# Changing a minibinder against a GNAT acetyltransferase

The target is a GNAT family acetyltransferase from Alphaproteobacteria. Its site is mostly helical, mixing alanines and larger nonpolar residues with several acidic ones.

Target sequence: MIRYRDATADDAEALAAFAAASFIDTFGHLYPPEDLTAFLAASHTSALYAGFAKSDDVHLRVATRSGAIVGYSKTGAVELHVDDAVQCRELHRLYVDTSVKGAGVARALMDDVFAWSREQRAPALYLGVWENNHRAQTFYKRLGFVHVGEHDFMVGQTRDRDFIWRLAL

Starting binder, 81 residues: MSEEEEEKERERRREQYERIKRVLKENERIDLEYLKKKLEEAKKKGGNKAEIEKVEKRIETLKALYAQLFEKLKKLYGINE

Predicted starting complex, target first:
Amino acid sequence: MIRYRDATADDAEALAAFAAASFIDTFGHLYPPEDLTAFLAASHTSALYAGFAKSDDVHLRVATRSGAIVGYSKTGAVELHVDDAVQCRELHRLYVDTSVKGAGVARALMDDVFAWSREQRAPALYLGVWENNHRAQTFYKRLGFVHVGEHDFMVGQTRDRDFIWRLAL
Amino acid sequence: MSEEEEEKERERRREQYERIKRVLKENERIDLEYLKKKLEEAKKKGGNKAEIEKVEKRIETLKALYAQLFEKLKKLYGINE
Repeated sequence: MIRYRDATADDAEALAAFAAASFIDTFGHLYPPEDLTAFLAASHTSALYAGFAKSDDVHLRVATRSGAIVGYSKTGAVELHVDDAVQCRELHRLYVDTSVKGAGVARALMDDVFAWSREQRAPALYLGVWENNHRAQTFYKRLGFVHVGEHDFMVGQTRDRDFIWRLAL
Repeated sequence: MSEEEEEKERERRREQYERIKRVLKENERIDLEYLKKKLEEAKKKGGNKAEIEKVEKRIETLKALYAQLFEKLKKLYGINE
């Protein structure tokens, strides 16, 4: 049985390690080691995740199976360059472990993200998705997101093109 | 590619692997030290078995997660050790 809850600071070490493994597994082959090293050092520490779990401005949600994290989402302030950024929220990360893909975990996490974003009175939810990640784009399109722009996404010194997607809440 | 060039490339990939591993090993060390301290504190307070077992499980889980992470990293850089 998969269970959903907000992360606490006690999840920080496991979530940081899970997030690092998830990023390497999904994207590690796309980036030079220098950029991967810089990104992991800056973005995947337990201190950072403990801070996210304690912040009222960040929503950190986990999916667990038998107490083990099998997916997570992170939502917060809009970092994308859009006109209504201050009023809105942005999905920063959504990852589901391959062992539970097809079990509706990504959709269940997104429902919780929508609920939190509405509680924050956000008129819309934004996300960036890599231009060549067609599977993720299909998923977000089915949820009602629409493509509204583009920006560059940096992993260290590597520049990728992300599409900016928006969902009116 | 010559044998000498192939050996230089393997050494480069190993150096790259070791750089990333070092960062992640330090993160693991810090987190394990924190959890071991919490375990000792729980034992000192006459903590109930459930609290002690919970911290022990966090330690086991963290070790398993980092072991999996390092195996993924070896695979990414072609390390056969």

All structures and binding effects here are computed, not measured. Each mutant is built from, and compared with, the best design so far, called the parent.

## L35V and R58E

Binder Leu35 grazes target Glu13, while Arg58 forms salt bridges with target Asp10 and Glu13 and hydrogen-bonds to the Asp10 backbone. Does this mutant gain or lose predicted affinity?

It loses heavily, and no reliable binding pose emerges. A glutamate facing two acids probably repels them, though L35V may contribute.

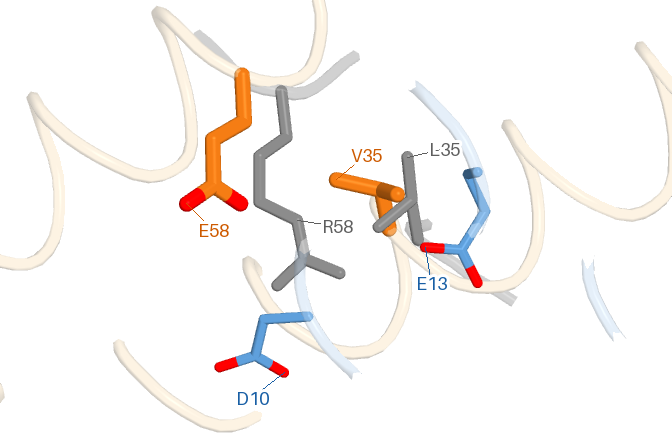
R58E and L35V near target Asp10 and Glu13, with old side chains gray, new ones orange and target residues blue. These views use one predicted model apiece and draw its polar contacts as dashes; some don't hold up in repeat predictions, and the text doesn't count them.

## Q16R and L62F

Binder Gln16 rests on target Pro33, and Leu62 on target Glu13. Is predicted binding better, worse or the same?

Far worse. Both new residues keep those partners, but the binder shifts, losing contacts with target Ala17, Leu36 and Ala41. Either larger side chain could be displacing it.

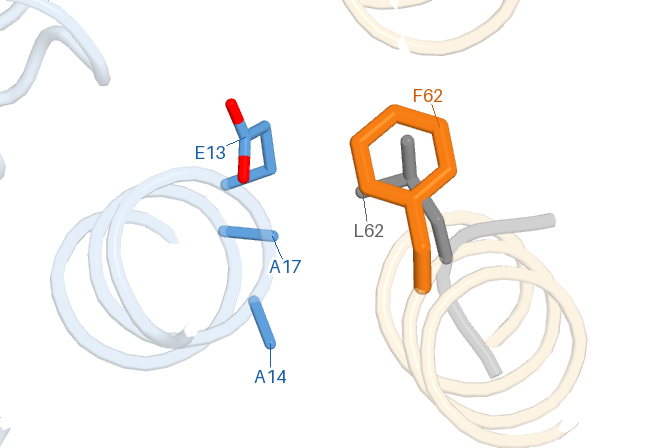
L62F beside target Glu13, Ala14 and Ala17.

## V23Y and T61A

Binder Val23 touches target Ala41, and Thr61 has no lasting partner. Would these changes improve the binder?

Probably yes, by prediction, and this becomes the parent. Tyr23 lies against target Thr37 and Ala41 and hydrogen-bonds to the Ala41 backbone. Elsewhere, binder Leu65 trades target Ala17 for Phe18, and Leu73 reaches target Ile24. Tyrosine's reach may help, but it is not separated from T61A, which still touches nothing.

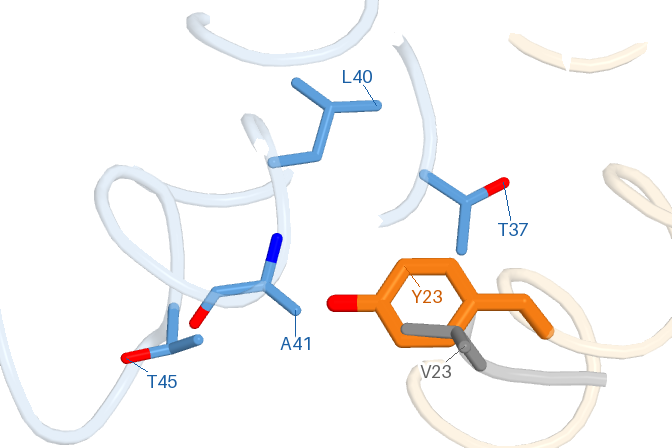
V23Y among target Thr37, Leu40 and Ala41.

## I20V and L76Y

In the binder's first helix, Ile20 meets target Pro33 and Leu36. In its second, Leu76 meets target Gly28 and His29. Does this mutant hold on more tightly?

Seemingly not; its modelled grip loosens greatly, leaving no trustworthy pose. Lost packing at 20 or crowding at 76 could be responsible.

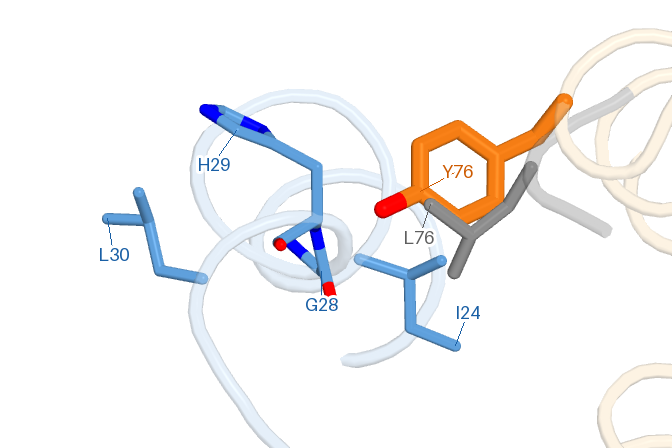
L76Y near target Ile24, Gly28 and His29.

## K72N

Binder Lys72 lies against target Ala21 and forms a salt bridge with target Asp25. Does predicted affinity rise or fall?

It falls sharply, with no dependable pose. Short, neutral asparagine presumably replaces neither lysine's charge nor its packing.

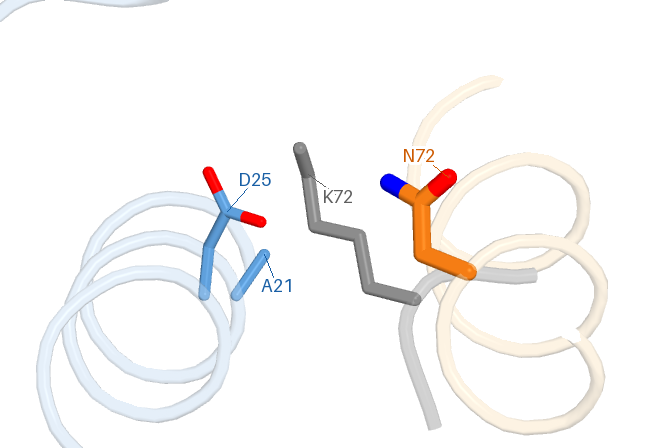
K72N laid onto the parent's pose, beside target Ala21 and Asp25.

## R58M

Binder Arg58 still bridges target Asp10 and Glu13. Is methionine predicted to do better, worse or the same?

Far worse, with no convincing pose. Methionine is long but uncharged, suggesting that this acidic patch needs arginine's polar, positive tip.

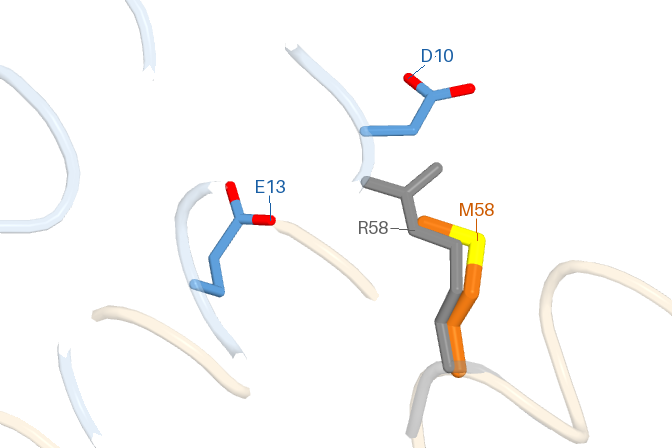
R58M laid onto the parent's pose, beside target Asp10 and Glu13.

## I20V

Binder Ile20 sits against target Pro33 and Leu36. Would valine alone make the binder better?

Probably yes, the prediction says, so it is carried forward. Val20 keeps both partners and adds target Thr37, while binder Tyr23 reaches target Leu40. The smaller side chain may let the helix settle closer. This also points to L76Y as the trouble in the earlier pair.

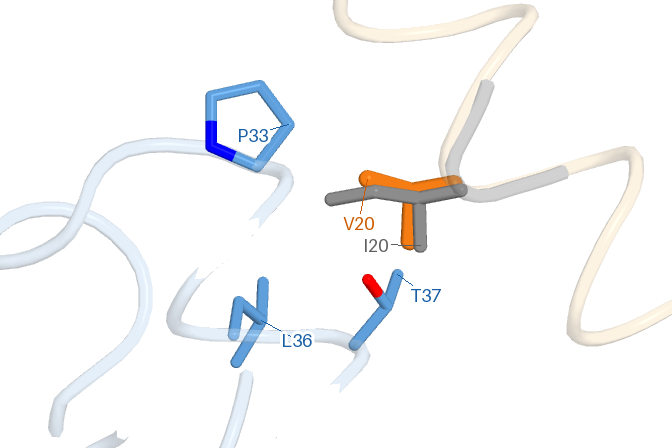
I20V against target Pro33, Leu36 and Thr37.

## Y34N and Y77T

Binder Tyr34 leans on target Glu13, and Tyr77 brushes target Pro33 and Leu36. Does the mutant grip more tightly?

Seemingly not; its predicted hold is much weaker. Neither replacement keeps a steady contact. Although binder Tyr17 gains target Pro33, Val20 loses target Leu36 and Thr37, and Tyr23 loses Leu40. One or both rings may brace the interface.

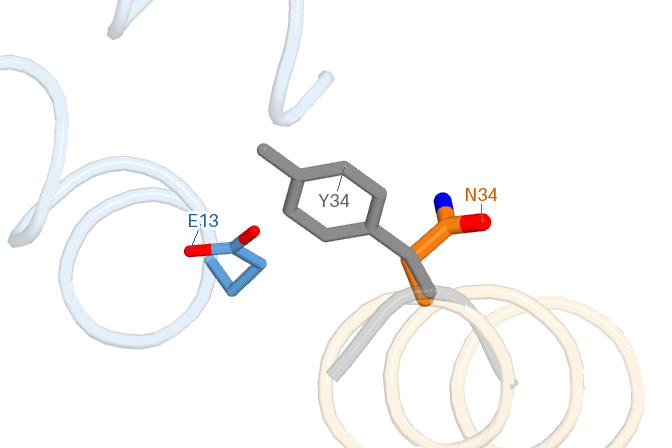
Y34N near target Glu13.

## L65F and L76H

Binder Leu65 contacts target Ala14 and Phe18, and Leu76 covers target Gly28 and His29. Is predicted affinity gained or lost?

Much is lost, and no credible pose remains. Rigid rings may fit poorly where leucines sat, though either change could be the cause.

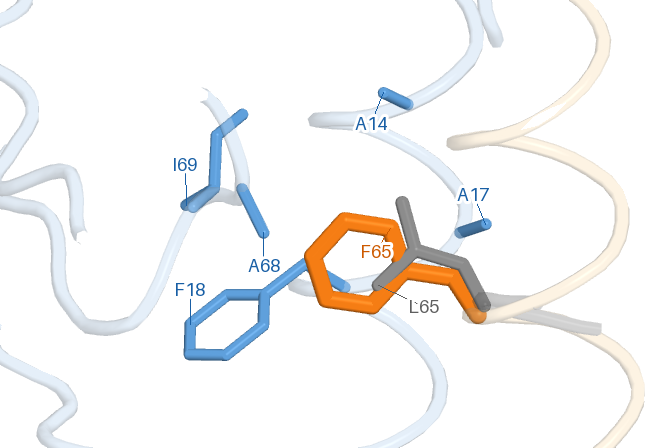
L65F among target Ala14, Ala17 and Phe18.

## Q16G and L65M

Binder Gln16 touches target Pro33, and Leu65 touches target Ala14 and Phe18. Is this mutant better, worse or the same?

About the same in prediction, so the parent stays. Gly16 only skims Pro33, while Met65 keeps Phe18 and swaps Ala14 for Ala17. Flexible methionine seems tolerated, although opposing effects could be cancelling.

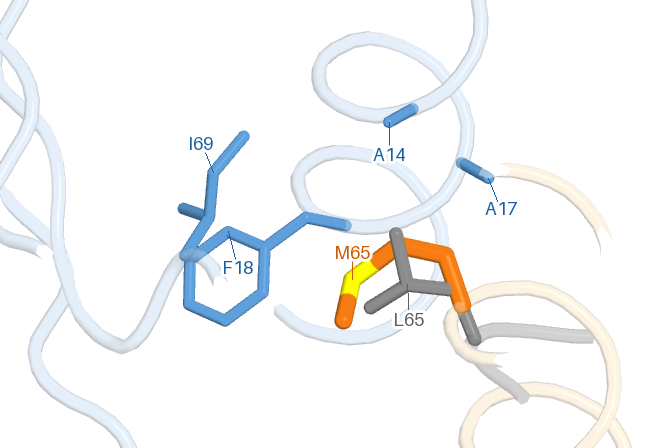
L65M among target Ala14, Ala17 and Phe18.

## I30P and A50E

Neither binder Ile30 nor Ala50 has a steady target partner. Would changing them help?

Probably not; computed binding looks worse. The replacements make no contacts to explain this, but proline may disturb the first helix, since it cannot donate a backbone hydrogen bond.

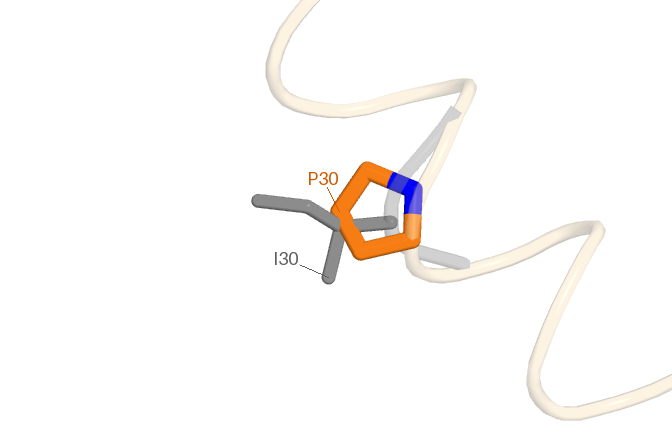
I30P, with no target residue close enough to draw.

## K54R

Binder Lys54, in the second helix, makes no lasting target contact in this parent. Does arginine tighten the hold?

Seemingly not; the predicted grip stays similar, and the change is dropped. Arg54 keeps the charge and also finds no partner.

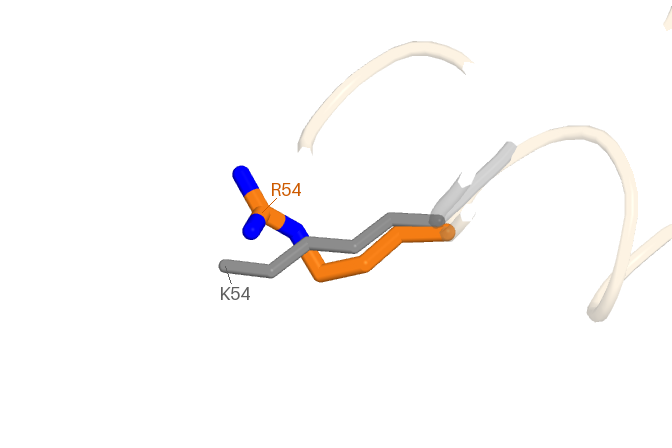
K54R, with no target residue near enough to show.

## R58K and Y77E

Binder Arg58 pairs with target Asp10 and Glu13, while Tyr77 lightly touches target Pro33 and Leu36. Does the mutant gain or lose predicted affinity?

It loses a great deal. Lys58 keeps only the Asp10 backbone hydrogen bond, although binder Lys38 now pairs with that acid. Glu77 has no partner, and Val20 and Tyr23 shed the same contacts as in the Y77T mutant. Both changes are suspect: lysine lacks arginine's broad tip, and Tyr77 may support nearby packing.

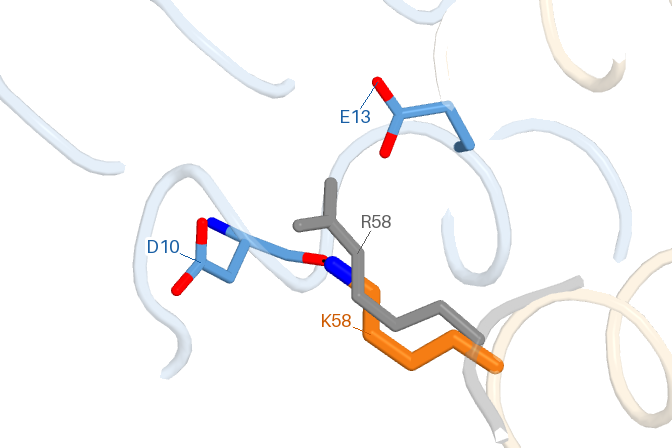
R58K beside target Asp10 and Glu13.

## E11K

Binder Glu11, early in the first helix, has no steady target contact. Is reversing its charge better, worse or the same?

About the same, as modelled, and the parent stands. Lys11 is presumably too distant to matter.

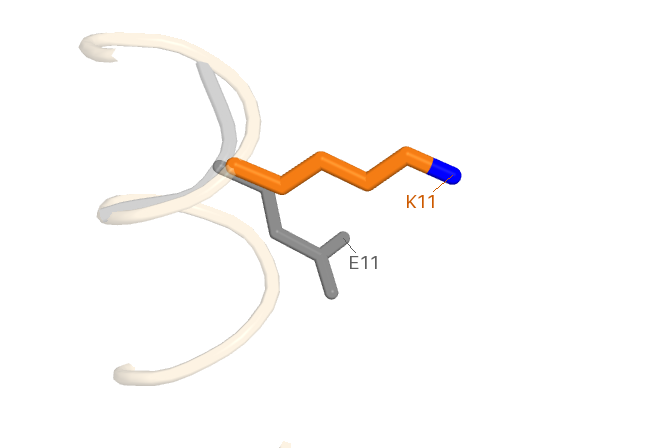
E11K, with no target residue within drawing range.

## L65M and Q68L

Binder Leu65 rests on target Ala14 and Phe18, while Gln68 has no regular partner. Would this pair improve the binder?

Probably yes; predicted binding improves, making this the parent. Met65 keeps both contacts, and Leu68 settles against target Phe18, Ala21 and Asp97. Binder Lys72 and Lys75 gain salt bridges to target Asp97 and Asp25, respectively, though Tyr23, Tyr34 and Leu73 each lose a contact. Added nonpolar packing at 68 is a plausible reason, but Q68L is never tested alone.

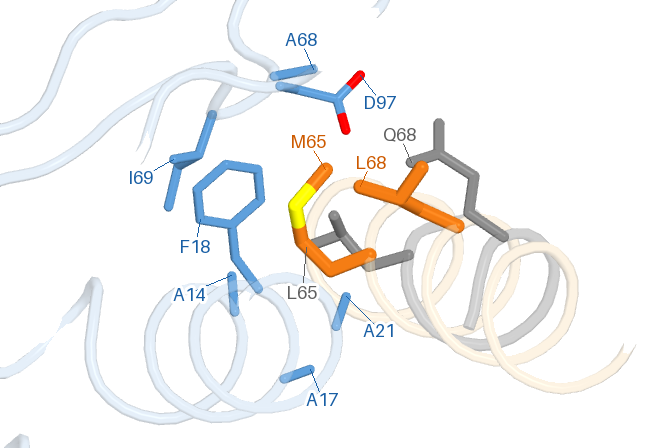
L65M and Q68L near target Ala14, Phe18, Ala21 and Asp97.

## R19L and Y23V

Binder Arg19 touches target Pro33 and forms a salt bridge with Glu34. Tyr23 covers target Thr37 and Ala41, hydrogen-bonding to the latter's backbone. Does this mutant hold more tightly?

Seemingly not; its computed grip stays similar, so the parent remains. Leu19 keeps only Pro33 and Val23 only Thr37, while binder Leu35 gains target Glu13. The contacts do not explain why losing both polar bonds costs so little.

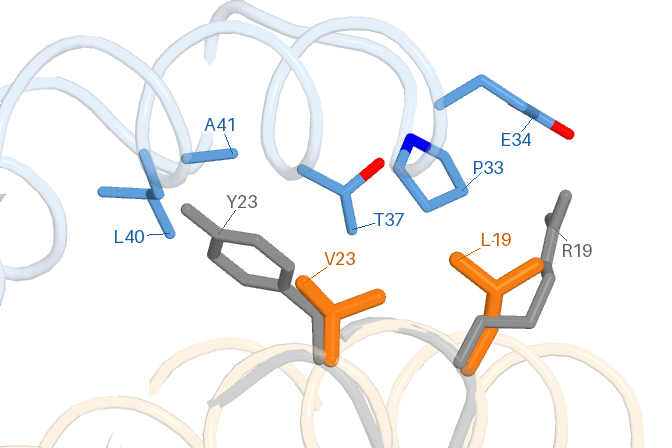
R19L and Y23V near target Pro33, Glu34, Thr37 and Ala41.

## What this target wants

The best design carries I20V, V23Y, T61A, L65M and Q68L. It is predicted to bind far better than the start, with a confidently modelled interface.

Final sequence: MSEEEEEKERERRREQYERVKRYLKENERIDLEYLKKKLEEAKKKGGNKAEIEKVEKRIEALKAMYALLFEKLKKLYGINE

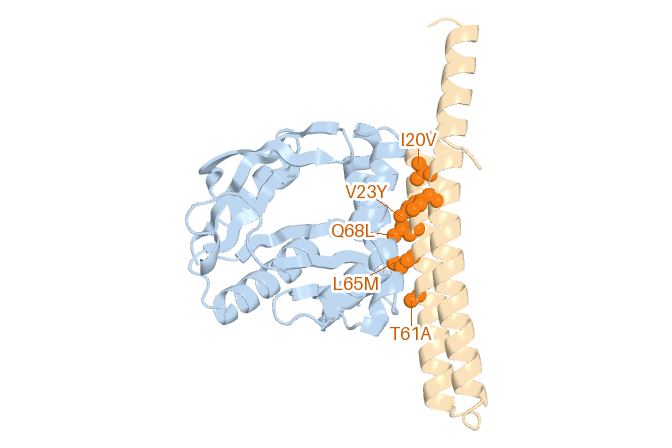
The final complex, with the target pale blue, the binder pale orange and changed side chains as orange spheres.

The predictions favor positive side chains facing the target's acids: binder Arg58 at Asp10 and Glu13, and Lys72 at Asp25 and Asp97. Between them, they favor nonaromatic, nonpolar residues such as binder Met65 and Leu68 around target Phe18. Compact Val20 suits target Pro33, Leu36 and Thr37, and Leu76 suits target Gly28 and His29. Tyr23 fits beside target Ala41 but appears replaceable.

They disfavor removing the charge at binder positions 58 or 72. With less certainty, because these changes come in pairs, they also disfavor rings at 62, 65 or 76, replacing Tyr34 or Tyr77, and proline within a helix.